The target was the Hfq-related domain-containing protein from Microcystis.

Target sequence: MSQFDPGLPSIKQVQSYIQEKREVEIKLSTDDLLVGRILWQDVNCLYLVDHYDKPTLIWQQSLVYLRPKA

Starting antibody Fv, numbered sequentially along each chain: VH: QVQLQQSGPRLVRPSQTLSLTCAISGDSVDSFGYGWSWIRQSPSRGLEWLGRTFYLPLWNNDYAVSVKSRITVNPDTSRNQFTLQLNSVTPEDTALYYCARRRLFTLGNYFPYWGQGTLVTVSS VL: QSALTQPASVSGSPGQSITISCTGTSSGVVIIDIVSWYQQHPDKAPKVLLYDVSKRPSGVSSRFSGSKSGNTASLTISGLQAEDQADYHCSSRARSFQGVFGGGTKLTVL

Predicted starting complex, target first:
């Protein structure tokens, strides 16, 4: 069982995107590509909000990659 | 049923902070899925969205690019209100200020509830 | 500078139909599919007429209708009445999570 370690570089990077309100692209294992900003993260989830203010609770185990949008 | 009641000064000197309050009745400021916005209106710029605060298990803010270095919008759950603070005002900030509410996560990206408006003059 | 452009004024006679346009100034910046429209009488707060381009809240007359084409949303007022004389504003969202209003249109009923 994974522990949430806020010191990990990956966690710090996502946290900086949250603080910057950075728009990101998230690829899911379902091959879906989601676009929006991450409002928060915890050990299990990312909370993404798109341009329509529609939220998506994303389970971390379903992520393939996450990248900033230019 | 929901009503927004504004208060605050009508005259502010240049370089000072403009502070306005929007009191809410008929609902709670921390109700899940609502955005609480400030919008201003002037003859030269029309209606201008300034920013919002909203609650999604955590409080969040969005600010207009044009003012984001000077603006703060805060909820006050104990008084069931939210506030606008706009720092370092100039005469260009003279406007009629409105508070407004919209629902998040719904069809209808619109503002069905508005305060009565507060005309703020920035001059020496 | 608004990302939504409206004509400064329009006019019509009682009983006529008029249309007010709301055009995004850059393709892909403004979300036209969620445009809302507001009526504002002098010394009053804006009142919502339409949302999501064409949907009417309860209590809004069916004389107010909306449509979109390309990067333009339109408000049409049919059966124009004296009380329709007011300012009309469109609103939407833009990239970077920004709210946007058009510059407003003054409707004169002749």
């Amino acid at each position: 069982m994974s522990q949430f370690d806020p010191g990990l570089p990956s966690i710090k990077q996502v946290q900086s995107y949250i603080q910057e309100k950075r728009e990101v692209e998230i690829k899911l294992s379902t091959d879906d590509l989601l676009v929006g900003r991450i409002l928060w993260q915890d050990v299990n989830c990312l909370y993404l909000v798109d341009h329509y203010d529609k939220p998506t609770l994303i389970w971390q185990q379903s992520l393939v990659y996450l990248r900033p949008k230019a | 049923q929901v009503q927004l009641q504004q208060s605050g000064p009508r005259l502010v000197r240049p370089s000072q902070t403009l502070s306005l309050t929007c009191a809410i009745s008929g609902d709670s400021v921390d109700s899940f899925g609502y955005g609480w916005s400030w919008i201003r209106q002037s003859p030269s710029r029309g209606l201008e969205w300034l920013g919002r605060t909203f609650y999604l298990p955590l409080w969040n803010n969005d600010y207009a690019v044009s003012v984001k270095s000077r603006i703060t919008v805060n909820p006050d759950t104990s008084r069931n209100q939210f506030t606008l603070q706009l720092n370092s005002v100039t005469p260009e900030d003279t406007a009629l200020y409105y508070c407004a509410r919209r629902r998040l996560f719904t069809l209808g990206n619109y503002f069905p509830y508005w305060g009565q408006g507060t005309l703020v003059t920035v001059s020496s | 500078q608004s990302a939504l452009t409206q004509p400064a004024s329009v006019s019509g006679s009682p009983g006529q139909s008029i249309t007010i346009s709301c055009t995004g100034t850059s393709s892909g910046v403004v979300i036209i599919d969620i445009v809302s429209w507001y009526q504002q009488h002098p010394d009053k707060a804006p009142k919502v007429l339409l949302y999501d381009v064409s949907k009417r809240p309860s209590g809004v007359s069916s004389r107010f209708s909306g449509s979109k084409s390309g990067n333009t949303a339109s408000l049409t007022i049919s059966g124009l009445q004296a009380e329709d004389q007011a300012d009309y504003h469109c609103s939407s969202r833009a990239r970077s999570f920004q709210g946007v209003f058009g510059g407003g249109t003054k409707l004169t009923v002749l």

All structures and binding effects described here were computed, and none was measured.

## Mutant 1: VH F105I

VH Phe105, in CDR-H3, rested against target Pro55 in the starting design, which served as the first reference. For this binder, F105I was predicted to hinder binding severely, and the mutant could not be placed reliably on the target. Aromatic rings stack well on proline, and branched isoleucine probably could not supply the same flat surface.

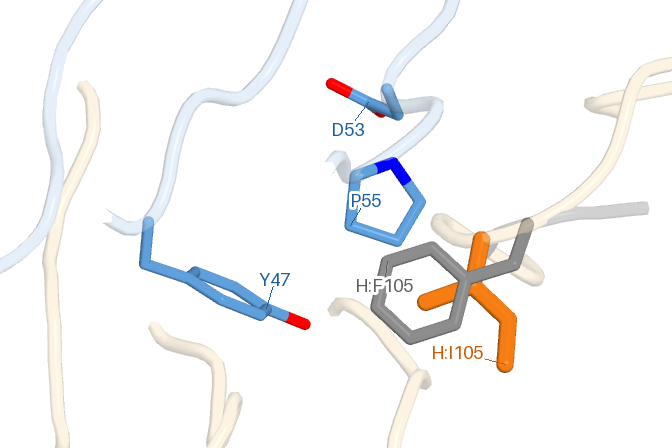
VH F105I overlaid on the reference pose near target Tyr47, Asp53 and Pro55, with the old side chain gray, the new one orange and target residues blue. Throughout, dashed lines are the polar contacts of just the one model drawn; the text follows the consensus of the predictions, so the two can differ.

## Mutant 2: VH R52G/VL F97D

VH Arg52, in CDR-H2, formed a salt bridge with target Asp53 while lying near the like charge of target Arg37. VL Phe97, in CDR-L3, lay against target Arg37 and His51. The binding prediction for R52G/F97D was a large loss.

No dependable complex emerged. A salt bridge and an aromatic contact had been removed together, so neither change could be blamed alone.

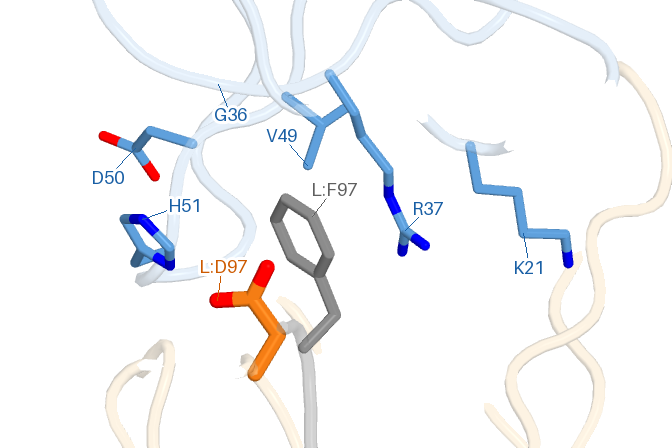
VL F97D overlaid on the reference pose near target Arg37, Asp50 and His51.

## Mutant 3: VL F97E

Here only the ring beside target Arg37 and His51 was replaced. Swapped into the reference, VL F97E sharply impaired predicted binding and left the binding mode uncertain.

Glutamate might seem a natural partner for target Arg37, but target Asp50 was also close. Lost packing and charge repulsion were both plausible costs.

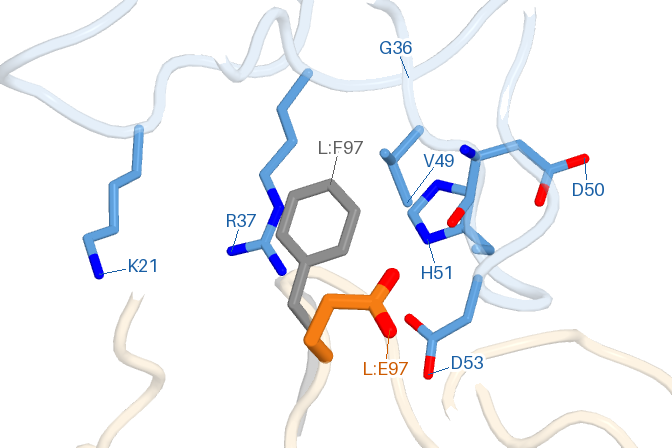
VL F97E overlaid on the reference pose near target Arg37, Asp50, His51 and Asp53.

## Mutant 4: VH L104F/VL F97W

Two side chains grew: VH Leu104, which touched target Asp53 from CDR-H3, and VL Phe97, beside target Arg37 and His51. In the L104F/F97W mutant, modelled binding was stronger than in the reference, and it became the new reference.

VH Phe104 still touched target Asp53, while VL Trp97 spread across target Gly36, Arg37, Asp50 and His51. Elsewhere, framework residue VH Asp62 gained a salt bridge to target Lys21, and VH Arg102 packed against target Asp53. The broader indole may have suited the open surface over a glycine, although this mutant alone could not separate the two changes.

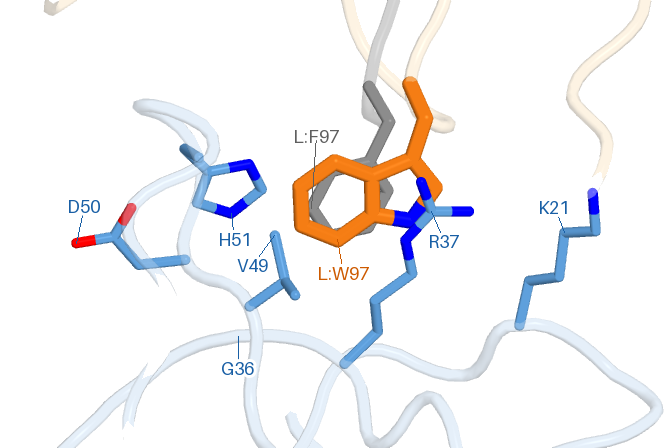
VL F97W beside target Gly36, Arg37, Asp50 and His51.

## Mutant 5: VH F104W/F105I

VH Phe104 and Phe105 contacted target Asp53 and Pro55, respectively. The computed verdict on F104W/F105I was a badly impaired binder, with no trustworthy placement.

F105I had already been damaging alone and could have accounted for this loss, so the effect of tryptophan at VH 104 remained unknown.

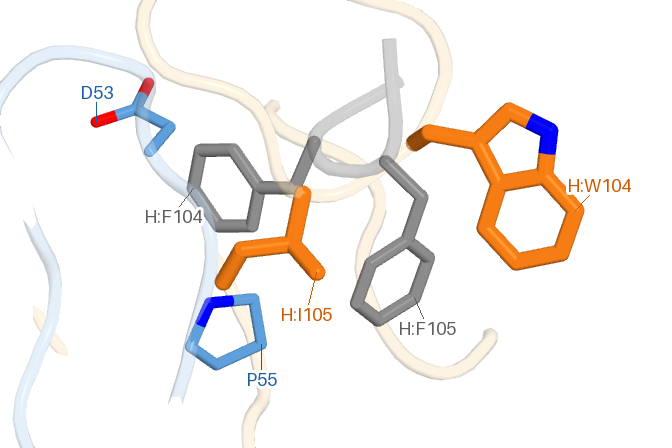
VH F104W/F105I overlaid on the reference pose near target Asp53 and Pro55.

## Mutant 6: VH F104L

This change returned VH Phe104, against target Asp53, to leucine while keeping VL Trp97. For this binder, F104L was predicted to be roughly neutral, and the reference kept phenylalanine.

Leucine maintained the contact with target Asp53, though VH Arg102 lost its packing there. VL Arg93 gained a hydrogen bond to the backbone of target His51, and VL Arg95 settled against that histidine. Since undoing L104F made little difference, VL F97W probably carried the earlier gain.

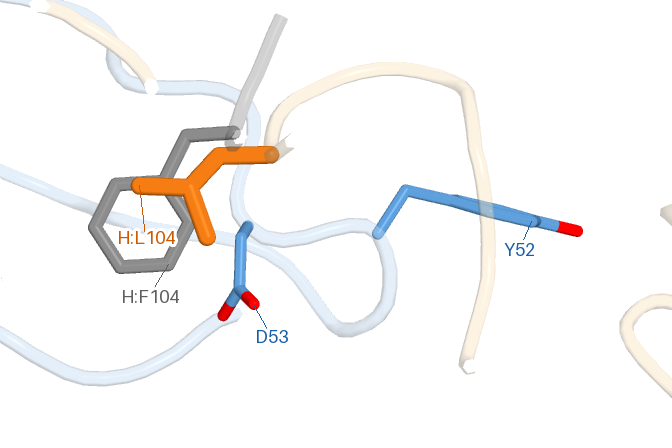
VH F104L beside target Tyr52 and Asp53.

## Mutant 7: VH F104K/VL W97S

Lysine replaced VH Phe104 beside target Asp53, and serine replaced VL Trp97 over target Gly36, Arg37, Asp50 and His51. The binding prediction for F104K/W97S was a heavy loss.

Without a reliable structure, there was no evidence that lysine paired with the aspartate. Serine was probably too small to cover the indole's patch, but either change could have contributed.

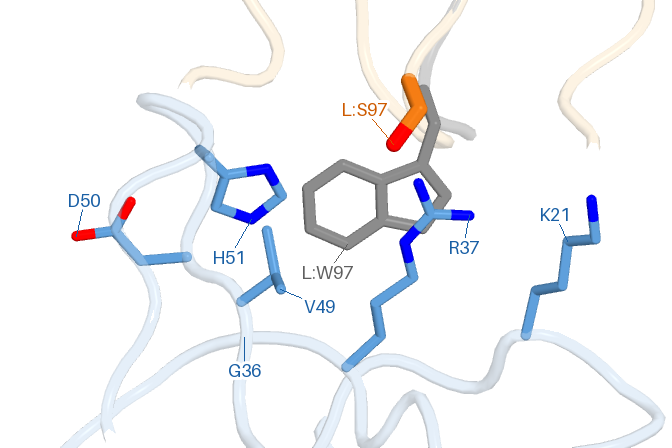
VL W97S overlaid on the reference pose near target Gly36, Arg37, Asp50 and His51.

## Mutant 8: VH F105V

Valine took the place of the VH Phe105 ring on target Pro55. Introduced into the reference, F105V greatly impaired modelled binding, and no clear docking arrangement remained.

Valine, like isoleucine, is hydrophobic and branches next to the backbone. Their shared result suggested that this site needed the reach or flatness of a ring as well as hydrophobicity.

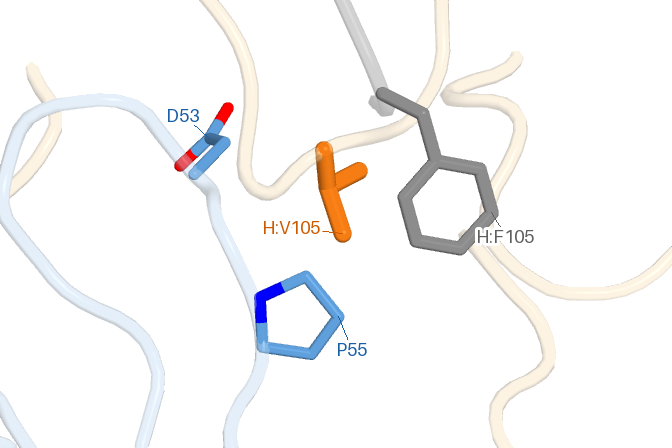
VH F105V overlaid on the reference pose near target Asp53 and Pro55.

## Mutant 9: VL D33E

VL Asp33, in CDR-L1, only grazed target Tyr52, and glutamate kept its charge while adding a methylene. In the D33E mutant, predicted binding was far weaker than in the reference.

The complex could not be modelled with confidence, and so slight a contact did not explain the loss. The shorter aspartate may have helped shape its own loop.

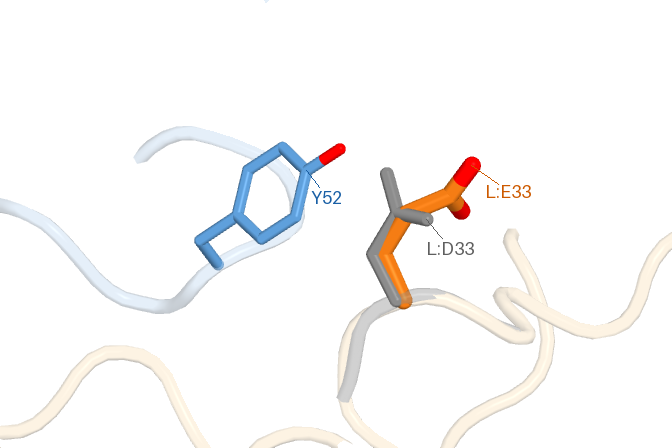
VL D33E overlaid on the reference pose near target Tyr52.

## Mutant 10: VH R52Q

Glutamine removed the charge of VH Arg52, which paired with target Asp53 but lay near target Arg37. The computed verdict on R52Q was a much poorer binder, with no settled position on the target.

The salt bridge was probably worth more than any relief from repulsion between the arginines.

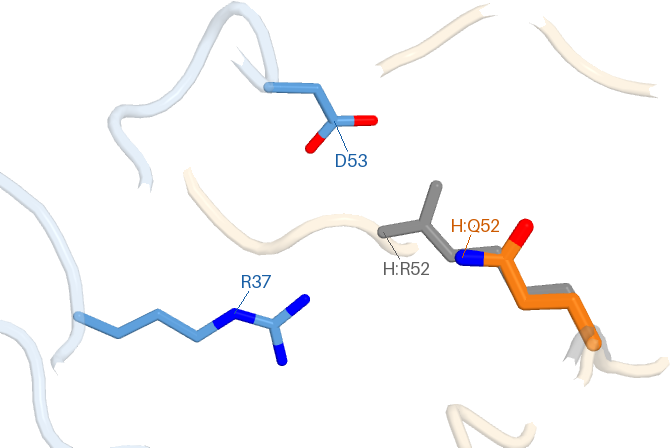
VH R52Q overlaid on the reference pose near target Arg37 and Asp53.

## Mutant 11: VH T106I/VL W97E

VH Thr106, in CDR-H3, brushed target Tyr52, while VL Trp97 covered the patch around target Arg37 and Asp50. For this binder, T106I/W97E was expected to hinder binding greatly.

No convincing complex was obtained. The result echoed the earlier glutamate at VL 97, making W97E a likely cause, but T106I was never tested alone.

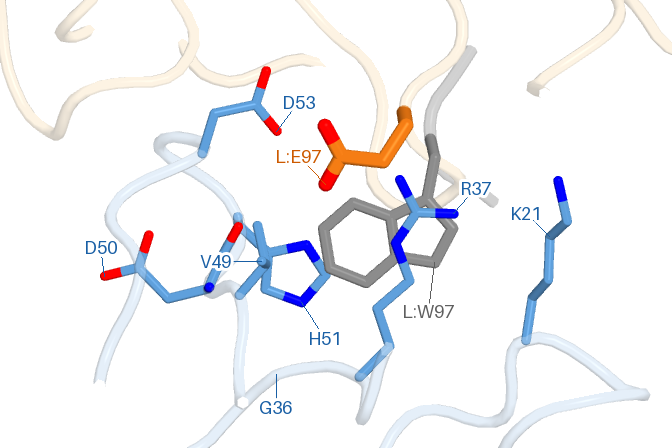
VL W97E overlaid on the reference pose near target Gly36, Arg37, Asp50 and His51.

## Mutant 12: VH R52N

VH Arg52, the salt-bridge partner of target Asp53, became asparagine. The binding prediction for R52N was a steep loss, and the new contacts could not be established.

Asparagine is neutral like glutamine and shorter still. Together, the two mutants suggested that a polar amide could not substitute for arginine's charge and length.

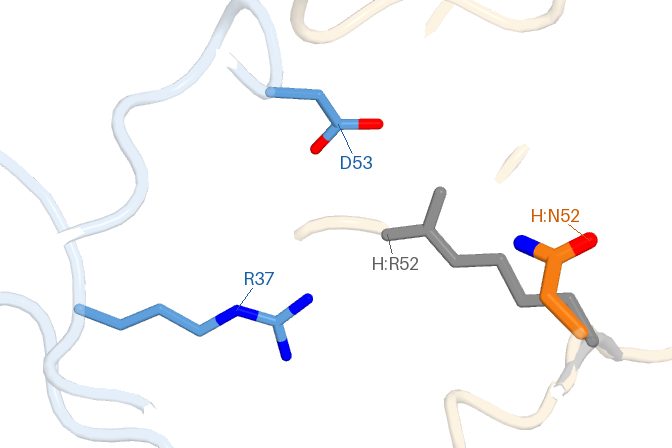
VH R52N overlaid on the reference pose near target Arg37 and Asp53.

## Mutant 13: VH L107P

VH Leu107, in CDR-H3, made only glancing contact with target Tyr52. Swapped into the reference, L107P boosted predicted binding and was carried forward.

The proline had no consistent target contact in this model, but VL Arg95 gained a salt bridge to target Glu23 and packing against target His51. The benefit was therefore probably indirect: proline restricts the backbone and may have held CDR-H3 in a shape that let neighbouring loops sit better.

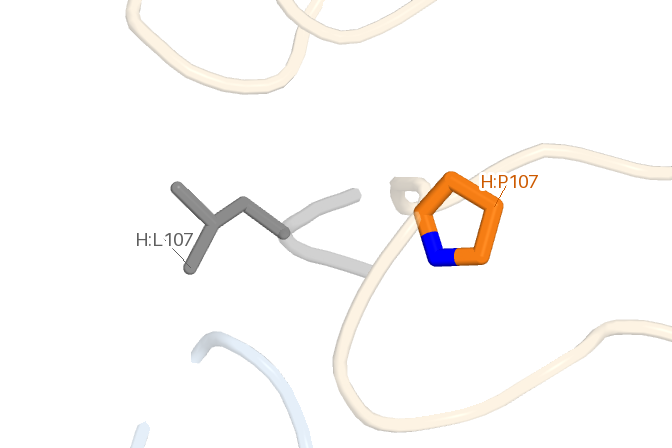
VH L107P with the earlier binder overlaid on the new pose and no target residue near enough to be drawn.

## Mutant 14: VL W97Y

In the new reference, VL Trp97 hydrogen-bonded to the backbone of target Lys21 and lay across target Glu23, Gly36, Arg37, Asp50 and His51. In the W97Y mutant, modelled binding was weaker than in the reference, so tryptophan stayed.

Tyrosine kept most of the packing and hydrogen-bonded to target Glu23, but lost the backbone bond and the contact with target Gly36. VH Asp62 lost its salt bridge to target Lys21, and VH Asn60 traded packing on target Leu39 for a hydrogen bond to that lysine. The smaller aromatic apparently filled only part of the indole's role.

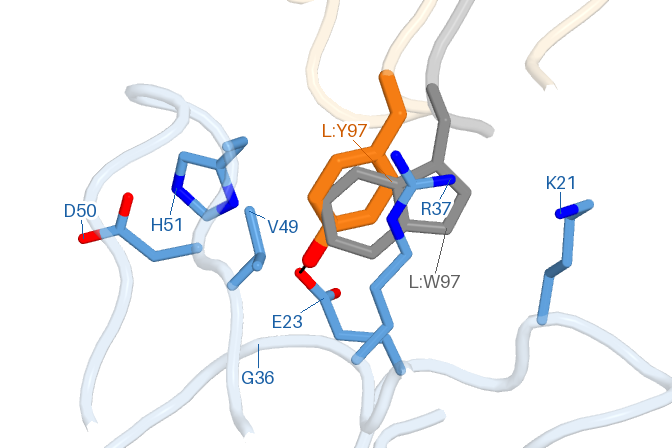
VL W97Y beside target Lys21, Glu23, Gly36, Arg37, Asp50 and His51.

## Mutant 15: VH F104L

VH Phe104, still against target Asp53, was changed to leucine again, now alongside VH Pro107. The computed verdict on F104L was a roughly equivalent binder, and the reference was unchanged.

Leucine preserved the contact, and VH Phe105 gained a backbone-to-backbone hydrogen bond with target Tyr52. Either hydrophobic side chain seemed sufficient at VH 104.

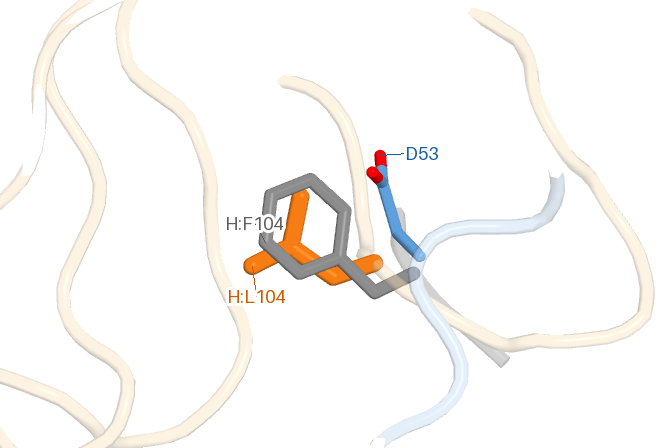
VH F104L beside target Asp53.

## Mutant 16: VL I34G

VL Ile34, in CDR-L1, leaned on target Tyr52, and glycine removed its side chain entirely. For this binder, I34G was predicted to help binding, and the mutant became the reference.

The glycine made no lasting target contact. However, VH Phe32 and VH Leu56 now reached target Pro55, and the backbones of VH Phe105 and target Tyr52 formed a hydrogen bond. Removing bulk may have let the target settle closer to VH. That hydrogen bond had also appeared in mutant 15 without a gain, so the added packing was the likelier explanation.

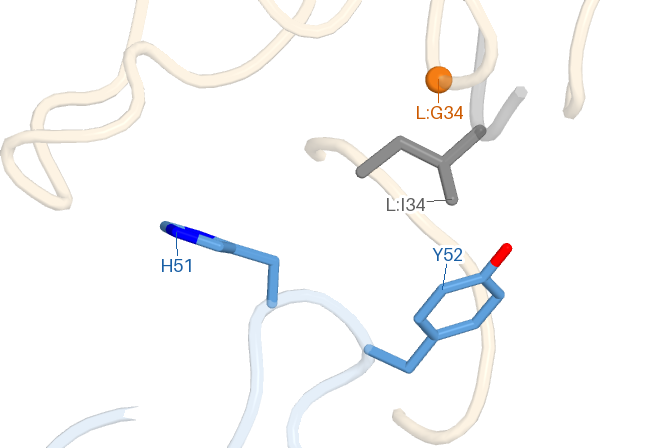
VL I34G beside target His51 and Tyr52.

## Mutant 17: VH F105P/VL I31L

Besides its backbone bond to target Tyr52, VH Phe105 now lay along target Asp53, Lys54 and Pro55. VL Ile31, in CDR-L1, touched target His51. The binding prediction for F105P/I31L was a large loss, and neither change was kept.

VH Pro105 touched only target Pro55, which lost its contacts with VH Phe32 and VH Leu56. VH Phe54 replaced VH Asn60 against target Leu39. VL Leu31 kept target His51 and, with VL Asp33, packed against target Tyr52, while VL Arg95 hydrogen-bonded to the histidine. Proline lacks both an aromatic ring and a backbone NH, so F105P was the likelier cause, although it was not isolated.

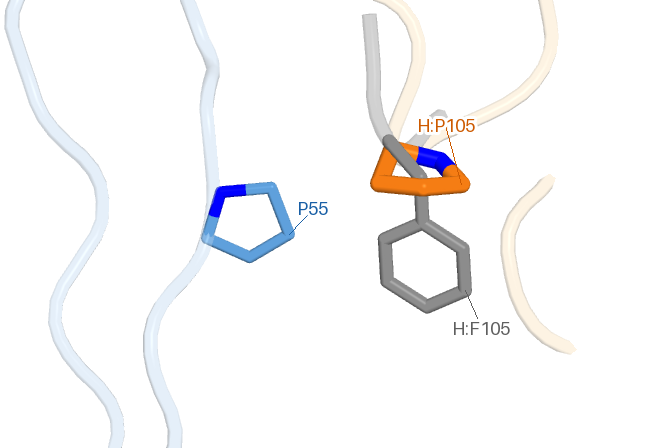
VH F105P near target Pro55, with the earlier binder overlaid on the new pose.

## The resulting design

The best design was mutant 16, carrying VH L104F/L107P and VL I34G/F97W. It was predicted to bind far better than the starting design, with moderate confidence in the modelled interface.

Final sequence: VH: QVQLQQSGPRLVRPSQTLSLTCAISGDSVDSFGYGWSWIRQSPSRGLEWLGRTFYLPLWNNDYAVSVKSRITVNPDTSRNQFTLQLNSVTPEDTALYYCARRRFFTPGNYFPYWGQGTLVTVSS VL: QSALTQPASVSGSPGQSITISCTGTSSGVVIIDGVSWYQQHPDKAPKVLLYDVSKRPSGVSSRFSGSKSGNTASLTISGLQAEDQADYHCSSRARSWQGVFGGGTKLTVL

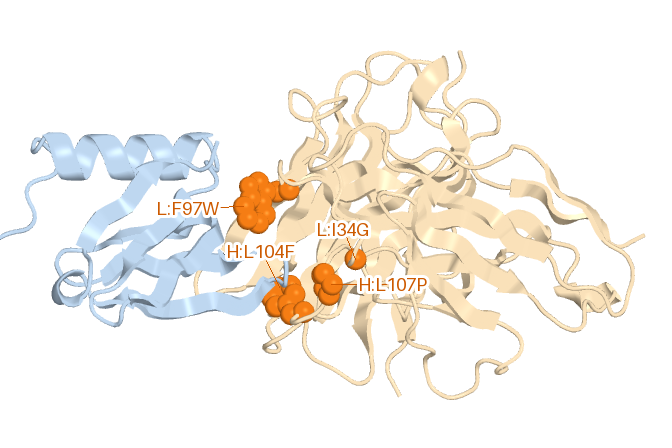
The whole final complex, with the target pale blue, the binder pale orange and side chains that differ from the start as orange spheres.

## What the predictions favored

The predictions favored positive charge around target Asp53, which formed salt bridges with VH Arg52, VH Arg102 and VL Arg93. Only VH Arg52 was varied, and every mutant lacking it fared much worse.

They also favored two aromatic anchors. Phenylalanine at VH 105 lay along the target strand from Asp53 to Pro55, and tryptophan at VL 97 covered the patch around target Gly36, Arg37 and His51. Around them, at untested positions, VH Leu56 and Leu58 met target Leu39 and Trp40, VH Asp62 paired with target Lys21 and Arg37, and VL Arg95 paired with target Glu23.

Near target Tyr52, fit seemed to matter more than bulk. The models preferred glycine at VL 34 and proline at VH 107, the latter resting against that tyrosine in the final complex. VH 104 accepted leucine or phenylalanine.

The changes to avoid, on these predictions, were neutral residues at VH 52, non-aromatic residues at VH 105, smaller or acidic residues at VL 97, and even the conservative step from aspartate to glutamate at VL 33.